# Side-chain swaps in a minibinder against the ferric uptake regulation protein

The surface this binder covered lay mostly near the N-terminus of the ferric uptake regulation protein from Gammaproteobacteria: a helix, the loop after it and the start of the next helix, plus a small patch of a later helix. The binder had 77 residues and faced that surface mainly with helices 1 and 4. All structures and effects on binding here were computational judgments of a predicted interface, not measurements.

Target sequence: MIDKSELLNRCTKAGKSVTPQRMAIIKQLSKSSHGVSAYDLLEQVNAAGHEFNISTIYRVLDFWTEMGVVHKIESNNTYLVCNDSHDNHLHILFHCTKCHEIEESCQFSKQISIPDNKKFIAKKNQVVELQGLCSGCKIA

Starting binder: GLFELFVKLNAAMLDRDKKGIKKYKKIIMEKIKNNPEAQKALEDFISFFFSPKQDDYDKSDYMHRQVLKRFEEVENN

Each trial made one swap in the baseline, meaning the best binder design up to that point.

## Trial 1: Leu14Asn

The predicted verdict on Leu14Asn was impaired binding. In helix 1, the leucine had rested against target Leu8, Val18 and Met23, and the variant could not be placed reliably. A polar amide presumably suited that greasy patch poorly.

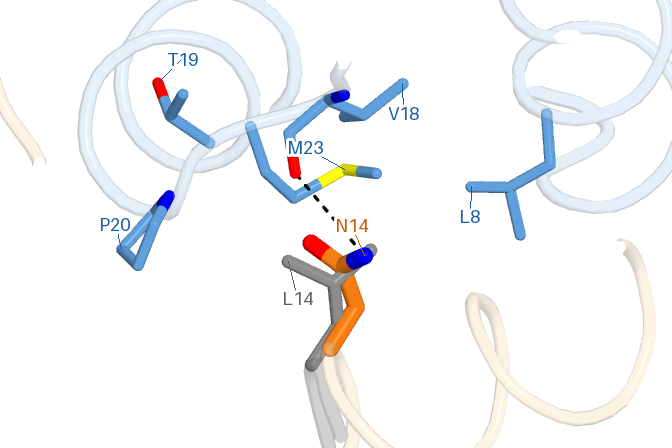
Leu14Asn, with the old side chain in gray, the new one in orange, and target residues including Leu8, Val18 and Met23 in blue. Only one of the repeated predictions is pictured each time, with dashes for its possible hydrogen bonds; the discussion ignores those that don't recur across predictions.

## Trial 2: Ala11Pro

Carrying Ala11Pro, the binder was predicted to be weaker than the baseline. The alanine had only grazed target Leu8, yet the variant's position became uncertain. Proline lacks a backbone NH and may have distorted helix 1.

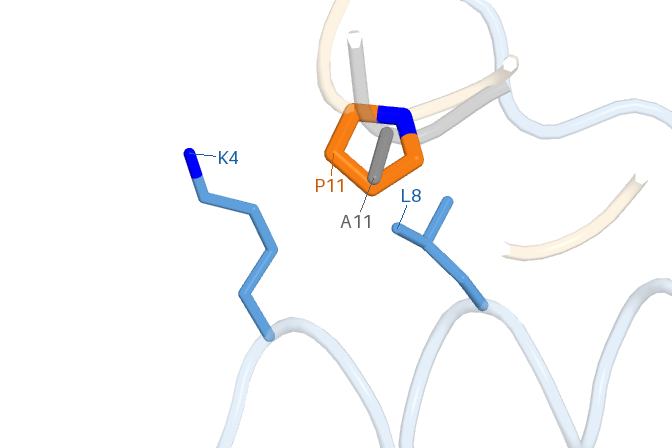
Ala11Pro beside target Lys4 and Leu8.

## Trial 3: Phe45Tyr

Against the target, Phe45Tyr made for an essentially unchanged binder in the prediction. This helix 3 position went from brushing target Ser17 to hydrogen bonding with it, and binder His64 picked up target Gly15. The bond perhaps only repaid the cost of stripping water from the hydroxyl. The swap was not kept.

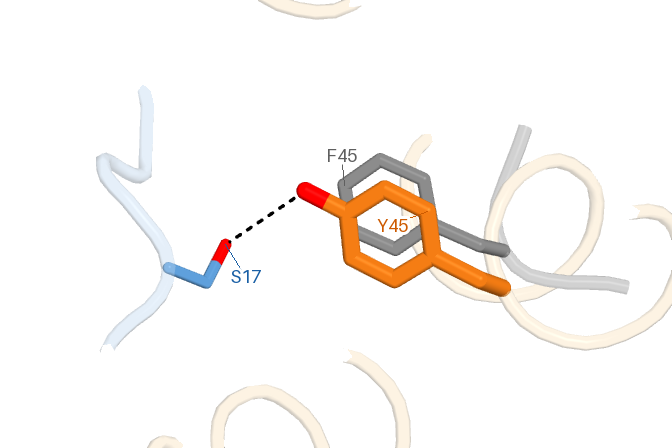
Phe45Tyr beside target Ser17.

## Trial 4: Phe3Ser

Given Phe3Ser, the variant was expected to surpass the baseline in binding. The helix 1 phenylalanine had leaned on target Thr12 and Lys13, whereas serine hardly reached Thr12. Binder Asn10 gained packing against target Leu8, while binder Ser60 lost its hydrogen bond to target Ser17. Removing a bulky ring from polar neighbours may have let the helix settle better. Ser3 was carried forward.

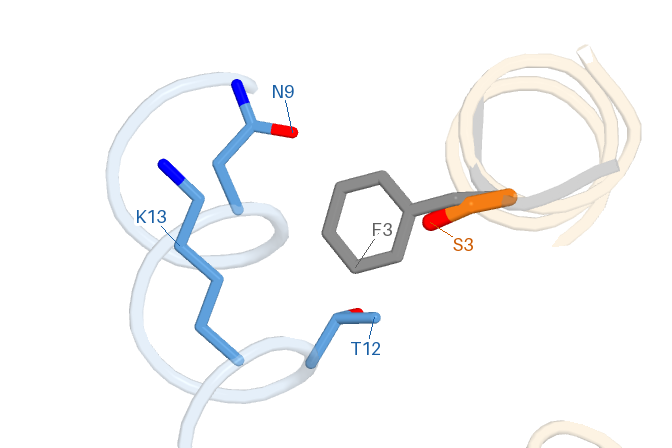
Phe3Ser with target Asn9, Thr12 and Lys13.

## Trial 5: Phe49Tyr

Phe49Tyr was predicted to impair binding. In helix 3, packing against target Pro20 gave way to a hydrogen bond with the backbone of target Val18. Other contacts appeared at target Thr12, Gly15 and Ser17, but binder Asn10 and Gln54 left target Leu8 and Pro20, respectively. Accommodating the hydroxyl may have cost more than it returned.

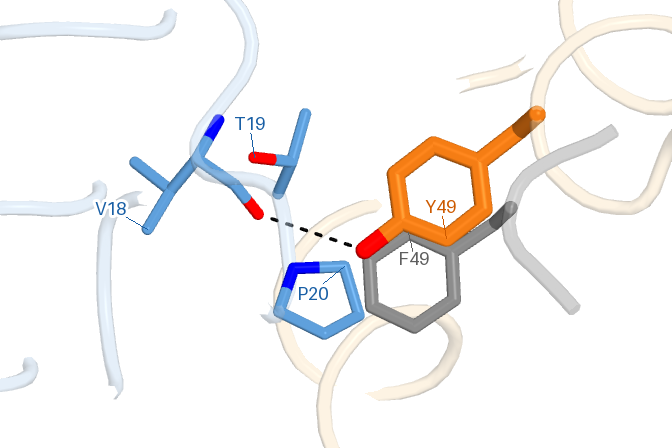
Phe49Tyr with target Val18, Thr19 and Pro20.

## Trial 6: Gln54Leu

For Gln54Leu, the computed verdict was a poorer binder. This loop glutamine had lain against target Pro20, and the variant had no dependable docked arrangement. The contacts did not explain the loss.

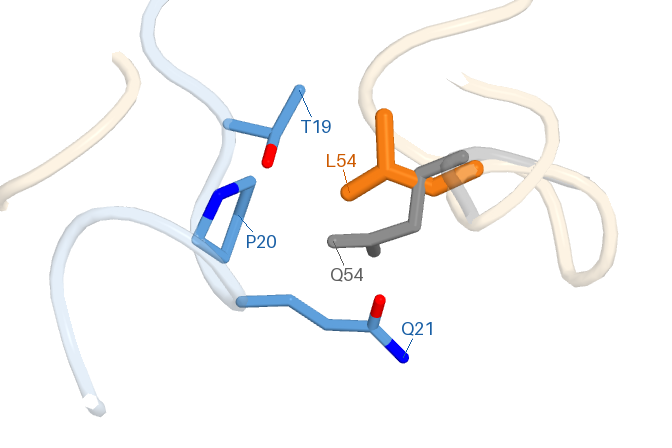
Gln54Leu near target Thr19, Pro20 and Gln21.

## Trial 7: Asp15Val

With Asp15Val, the binder was modelled as far weaker than the baseline. The helix 1 aspartate had formed a salt bridge with target Lys4, which valine cannot do. The variant's placement was unreliable, but the missing charge pair was a likely cause.

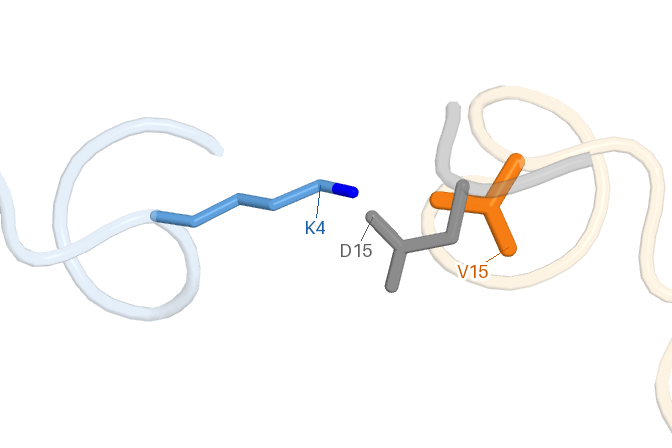
Asp15Val beside target Lys4.

## Trial 8: His64Ala

His64Ala made for a worse predicted binder. From helix 4, histidine had spanned target Thr12, Lys16 and Ser17, while alanine reached only Ser17. A methyl group was probably too small to cover this stretch.

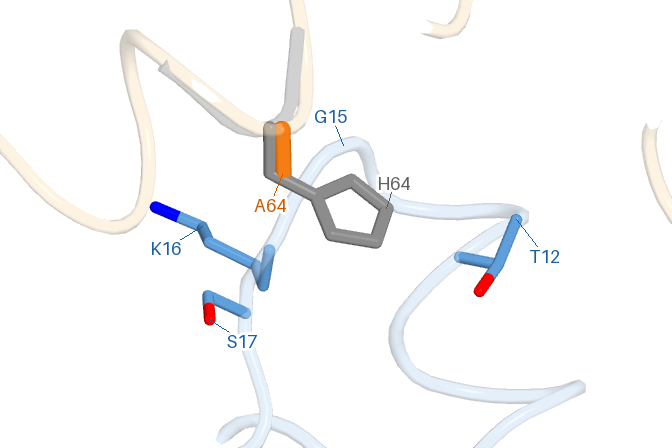
His64Ala with target Thr12, Gly15, Lys16 and Ser17.

## Trial 9: Gln54Arg

Given Gln54Arg, binding was expected to fall short of the baseline. Glutamine had met target Pro20, but the arginine variant could not be positioned with confidence. A long, positive side chain may have been unwelcome near an already basic surface.

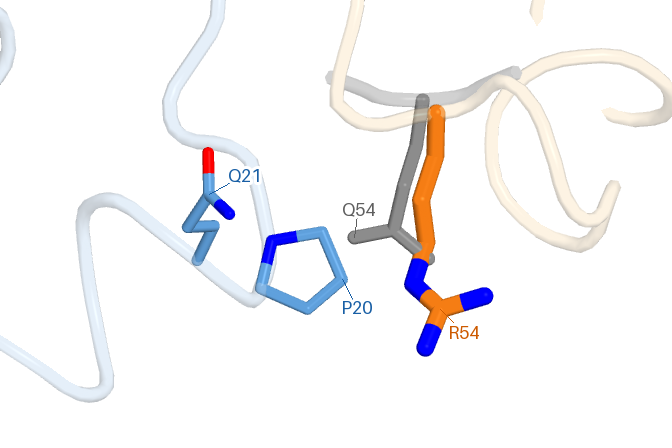
Gln54Arg near target Pro20 and Gln21.

## Trial 10: Leu14Asn

Leu14Asn, now tried with Ser3 in place, was predicted to impair binding severely. Here the leucine had touched target Lys4 as well as Leu8, Val18 and Met23. Again no trustworthy complex emerged, consistent with the loss of a hydrophobic anchor.

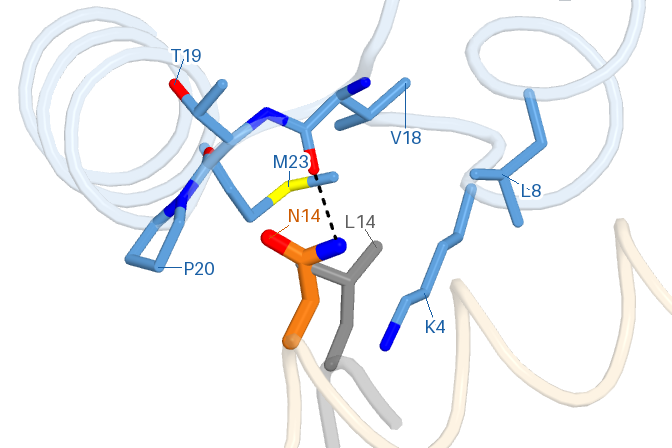
Leu14Asn among target Lys4, Leu8, Val18 and Met23.

## Trial 11: Leu14Val

The computed verdict on Leu14Val was a much poorer binder. Leucine's packing against the same target patch gave way to an uncertain placement. Valine is shorter and less comfortable in a helix, suggesting that this position needed reach and shape as well as hydrophobicity.

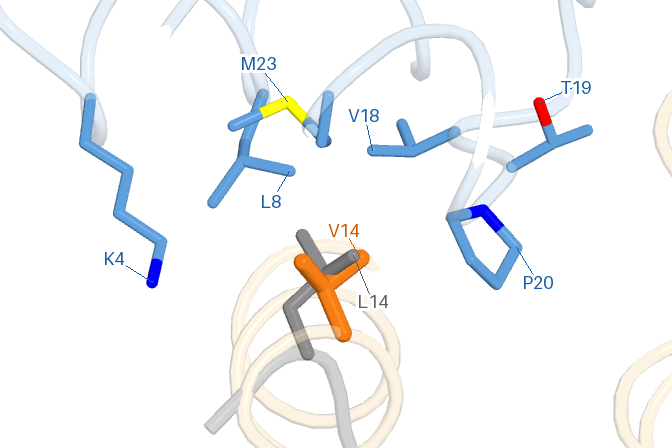
Leu14Val among target Lys4, Leu8, Val18 and Met23.

## Trial 12: Asp61Tyr

Carrying Asp61Tyr, the binder was predicted to be far weaker than the baseline. The helix 4 aspartate had formed salt bridges with target Lys16 and Arg22 and a hydrogen bond to the backbone of target Ser17. The variant found no convincing position, probably because a large neutral ring could not replace the compact carboxylate in that network.

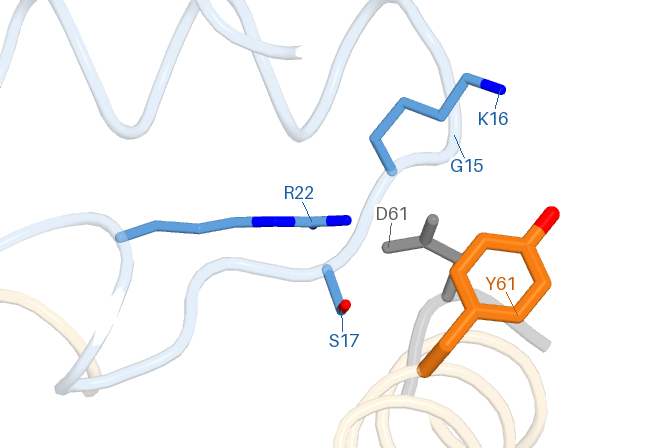
Asp61Tyr with target Gly15, Lys16, Ser17 and Arg22.

## Trial 13: Tyr57Phe

Against the target, Tyr57Phe made for a far better binder in the prediction. The helix 4 ring kept its packing with target Thr19, Gln21, Arg22, Arg59 and Val60 and lost only a hydrogen bond to Gln21. The contacts alone did not explain the gain, though burying the hydroxyl may have cost more than its bond repaid. Phe57 joined Ser3 in the baseline.

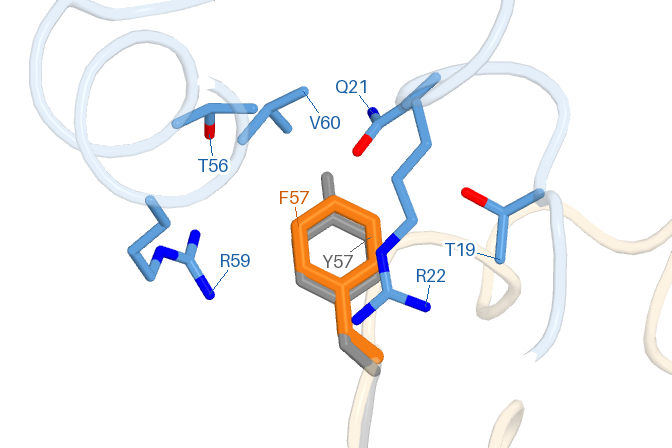
Tyr57Phe among target Thr19, Gln21, Arg22, Arg59 and Val60.

## Trial 14: Phe57Leu

Given Phe57Leu, binding was expected to fall far short of the baseline. Leucine kept target Thr19 and Arg22 but lost Gln21, Arg59 and Val60. Binder Asp55 gained a hydrogen bond to target Gln21, while binder Asp61 lost its salt bridge with target Lys16. The site seemed to need a broad aromatic ring to fill it.

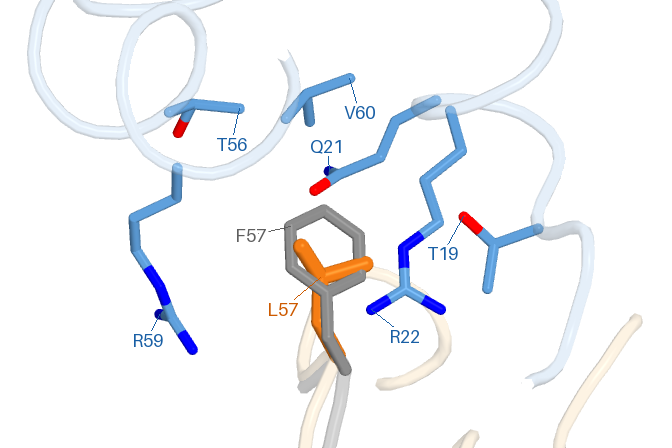
Phe57Leu among target Thr19, Gln21, Arg22, Arg59 and Val60.

## Trial 15: Phe49Asn

Phe49Asn sharply impaired predicted binding. Asparagine left target Pro20 and only skimmed Thr19. Binder Gln54 traded Pro20 for a backbone hydrogen bond with target Gln21, and binder Asn10 left target Leu8. New contacts from binder Leu14 to target Pro20 and binder Asp58 to target Arg59 apparently did not compensate. As with tyrosine, a polar group seemed ill suited here.

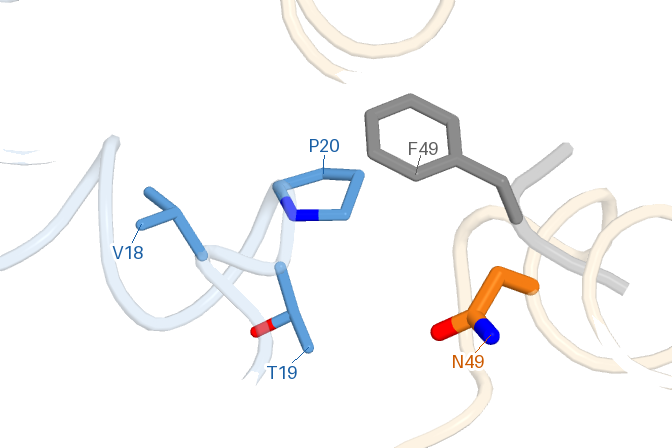
Phe49Asn with target Val18, Thr19 and Pro20.

## Trial 16: His64Leu

For His64Leu, the predicted verdict was improved binding. In this baseline histidine had touched target Thr12 and Ser17, whereas leucine lay along Gly15, Lys16 and Ser17. A nonpolar side chain with more reach than alanine probably fitted the target loop better. Leu64 was carried forward.

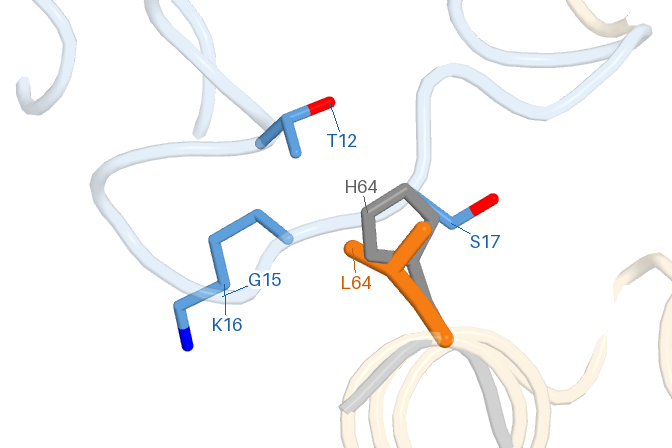
His64Leu with target Thr12, Gly15, Lys16 and Ser17.

## Trial 17: Gln54Ile

Carrying Gln54Ile, the binder was predicted to bind about as well as the baseline. Isoleucine kept target Pro20 and added Thr19, and binder Asp55 met target Gln21. Leucine had fared worse here, but on an earlier baseline, so either shape or background could have made the difference. Gln54 stayed.

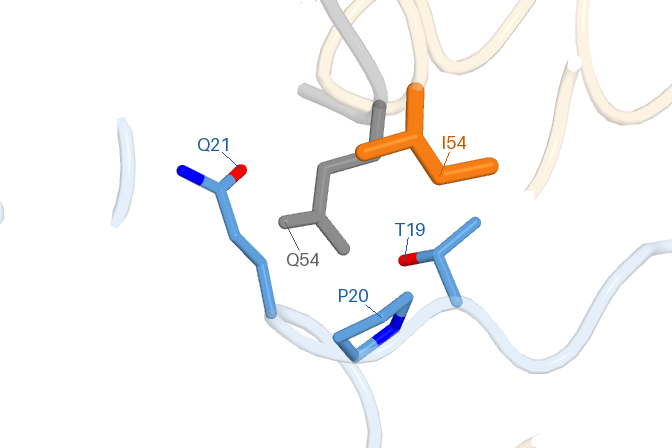
Gln54Ile near target Thr19, Pro20 and Gln21.

## Trial 18: Phe49Val

Phe49Val made for roughly unchanged predicted binding. Valine sat against target Thr19 instead of Pro20. Binder Gln54 also left that proline, but binder Leu14 and Phe50 took it up, and binder Val7 gained target Thr12. This nonpolar repacking may have offset the missing ring. Phe49 stayed.

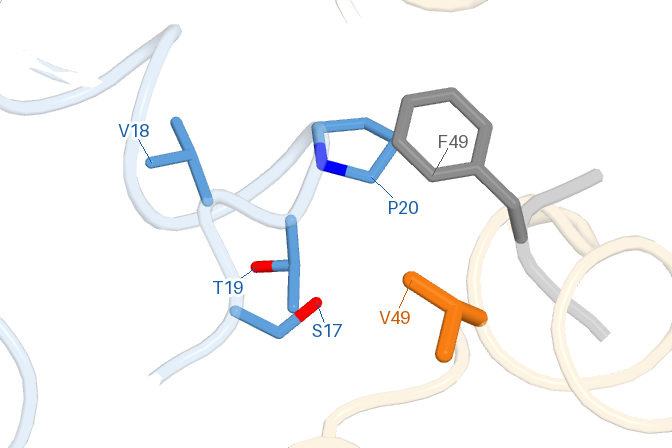
Phe49Val with target Ser17, Val18, Thr19 and Pro20.

## The best design

The best design combined Phe3Ser, Tyr57Phe and His64Leu. Its predicted binding was far better than that of the starting binder, and its interface was modelled with confidence.

Final binder: GLSELFVKLNAAMLDRDKKGIKKYKKIIMEKIKNNPEAQKALEDFISFFFSPKQDDFDKSDYMLRQVLKRFEEVENN

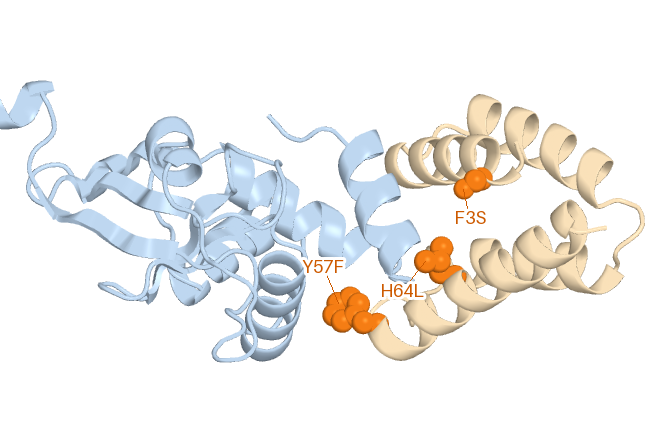
The whole final complex, with the target in pale blue, the binder in pale orange and the side chains that differ from the start as orange spheres.

## What this target wants from a binder

The predictions favored two hydrophobic anchors, each with an acidic partner nearby. On helix 1, binder Leu14 covered target Leu8, Val18 and Met23, while binder Asp15 paired with target Lys4. On helix 4, binder Phe57 filled the site around target Thr19, Gln21, Arg22 and Val60, while binder Asp61 linked target Lys16, Ser17 and Arg22.

Around those anchors, they favored leucine at binder position 64 along the target loop, a small serine over phenylalanine at 3, and a nonpolar side chain at 49. Position 54 accepted glutamine or isoleucine, while leucine and arginine fared worse on an earlier baseline.

They argued against replacing either aspartate, shortening Leu14 or making it polar, shrinking position 57 to leucine or 64 to alanine, and putting proline at 11. Hydrogen bonds alone were a poor guide: tyrosine made one at each of binder positions 45, 49 and 57, yet was never predicted to beat phenylalanine.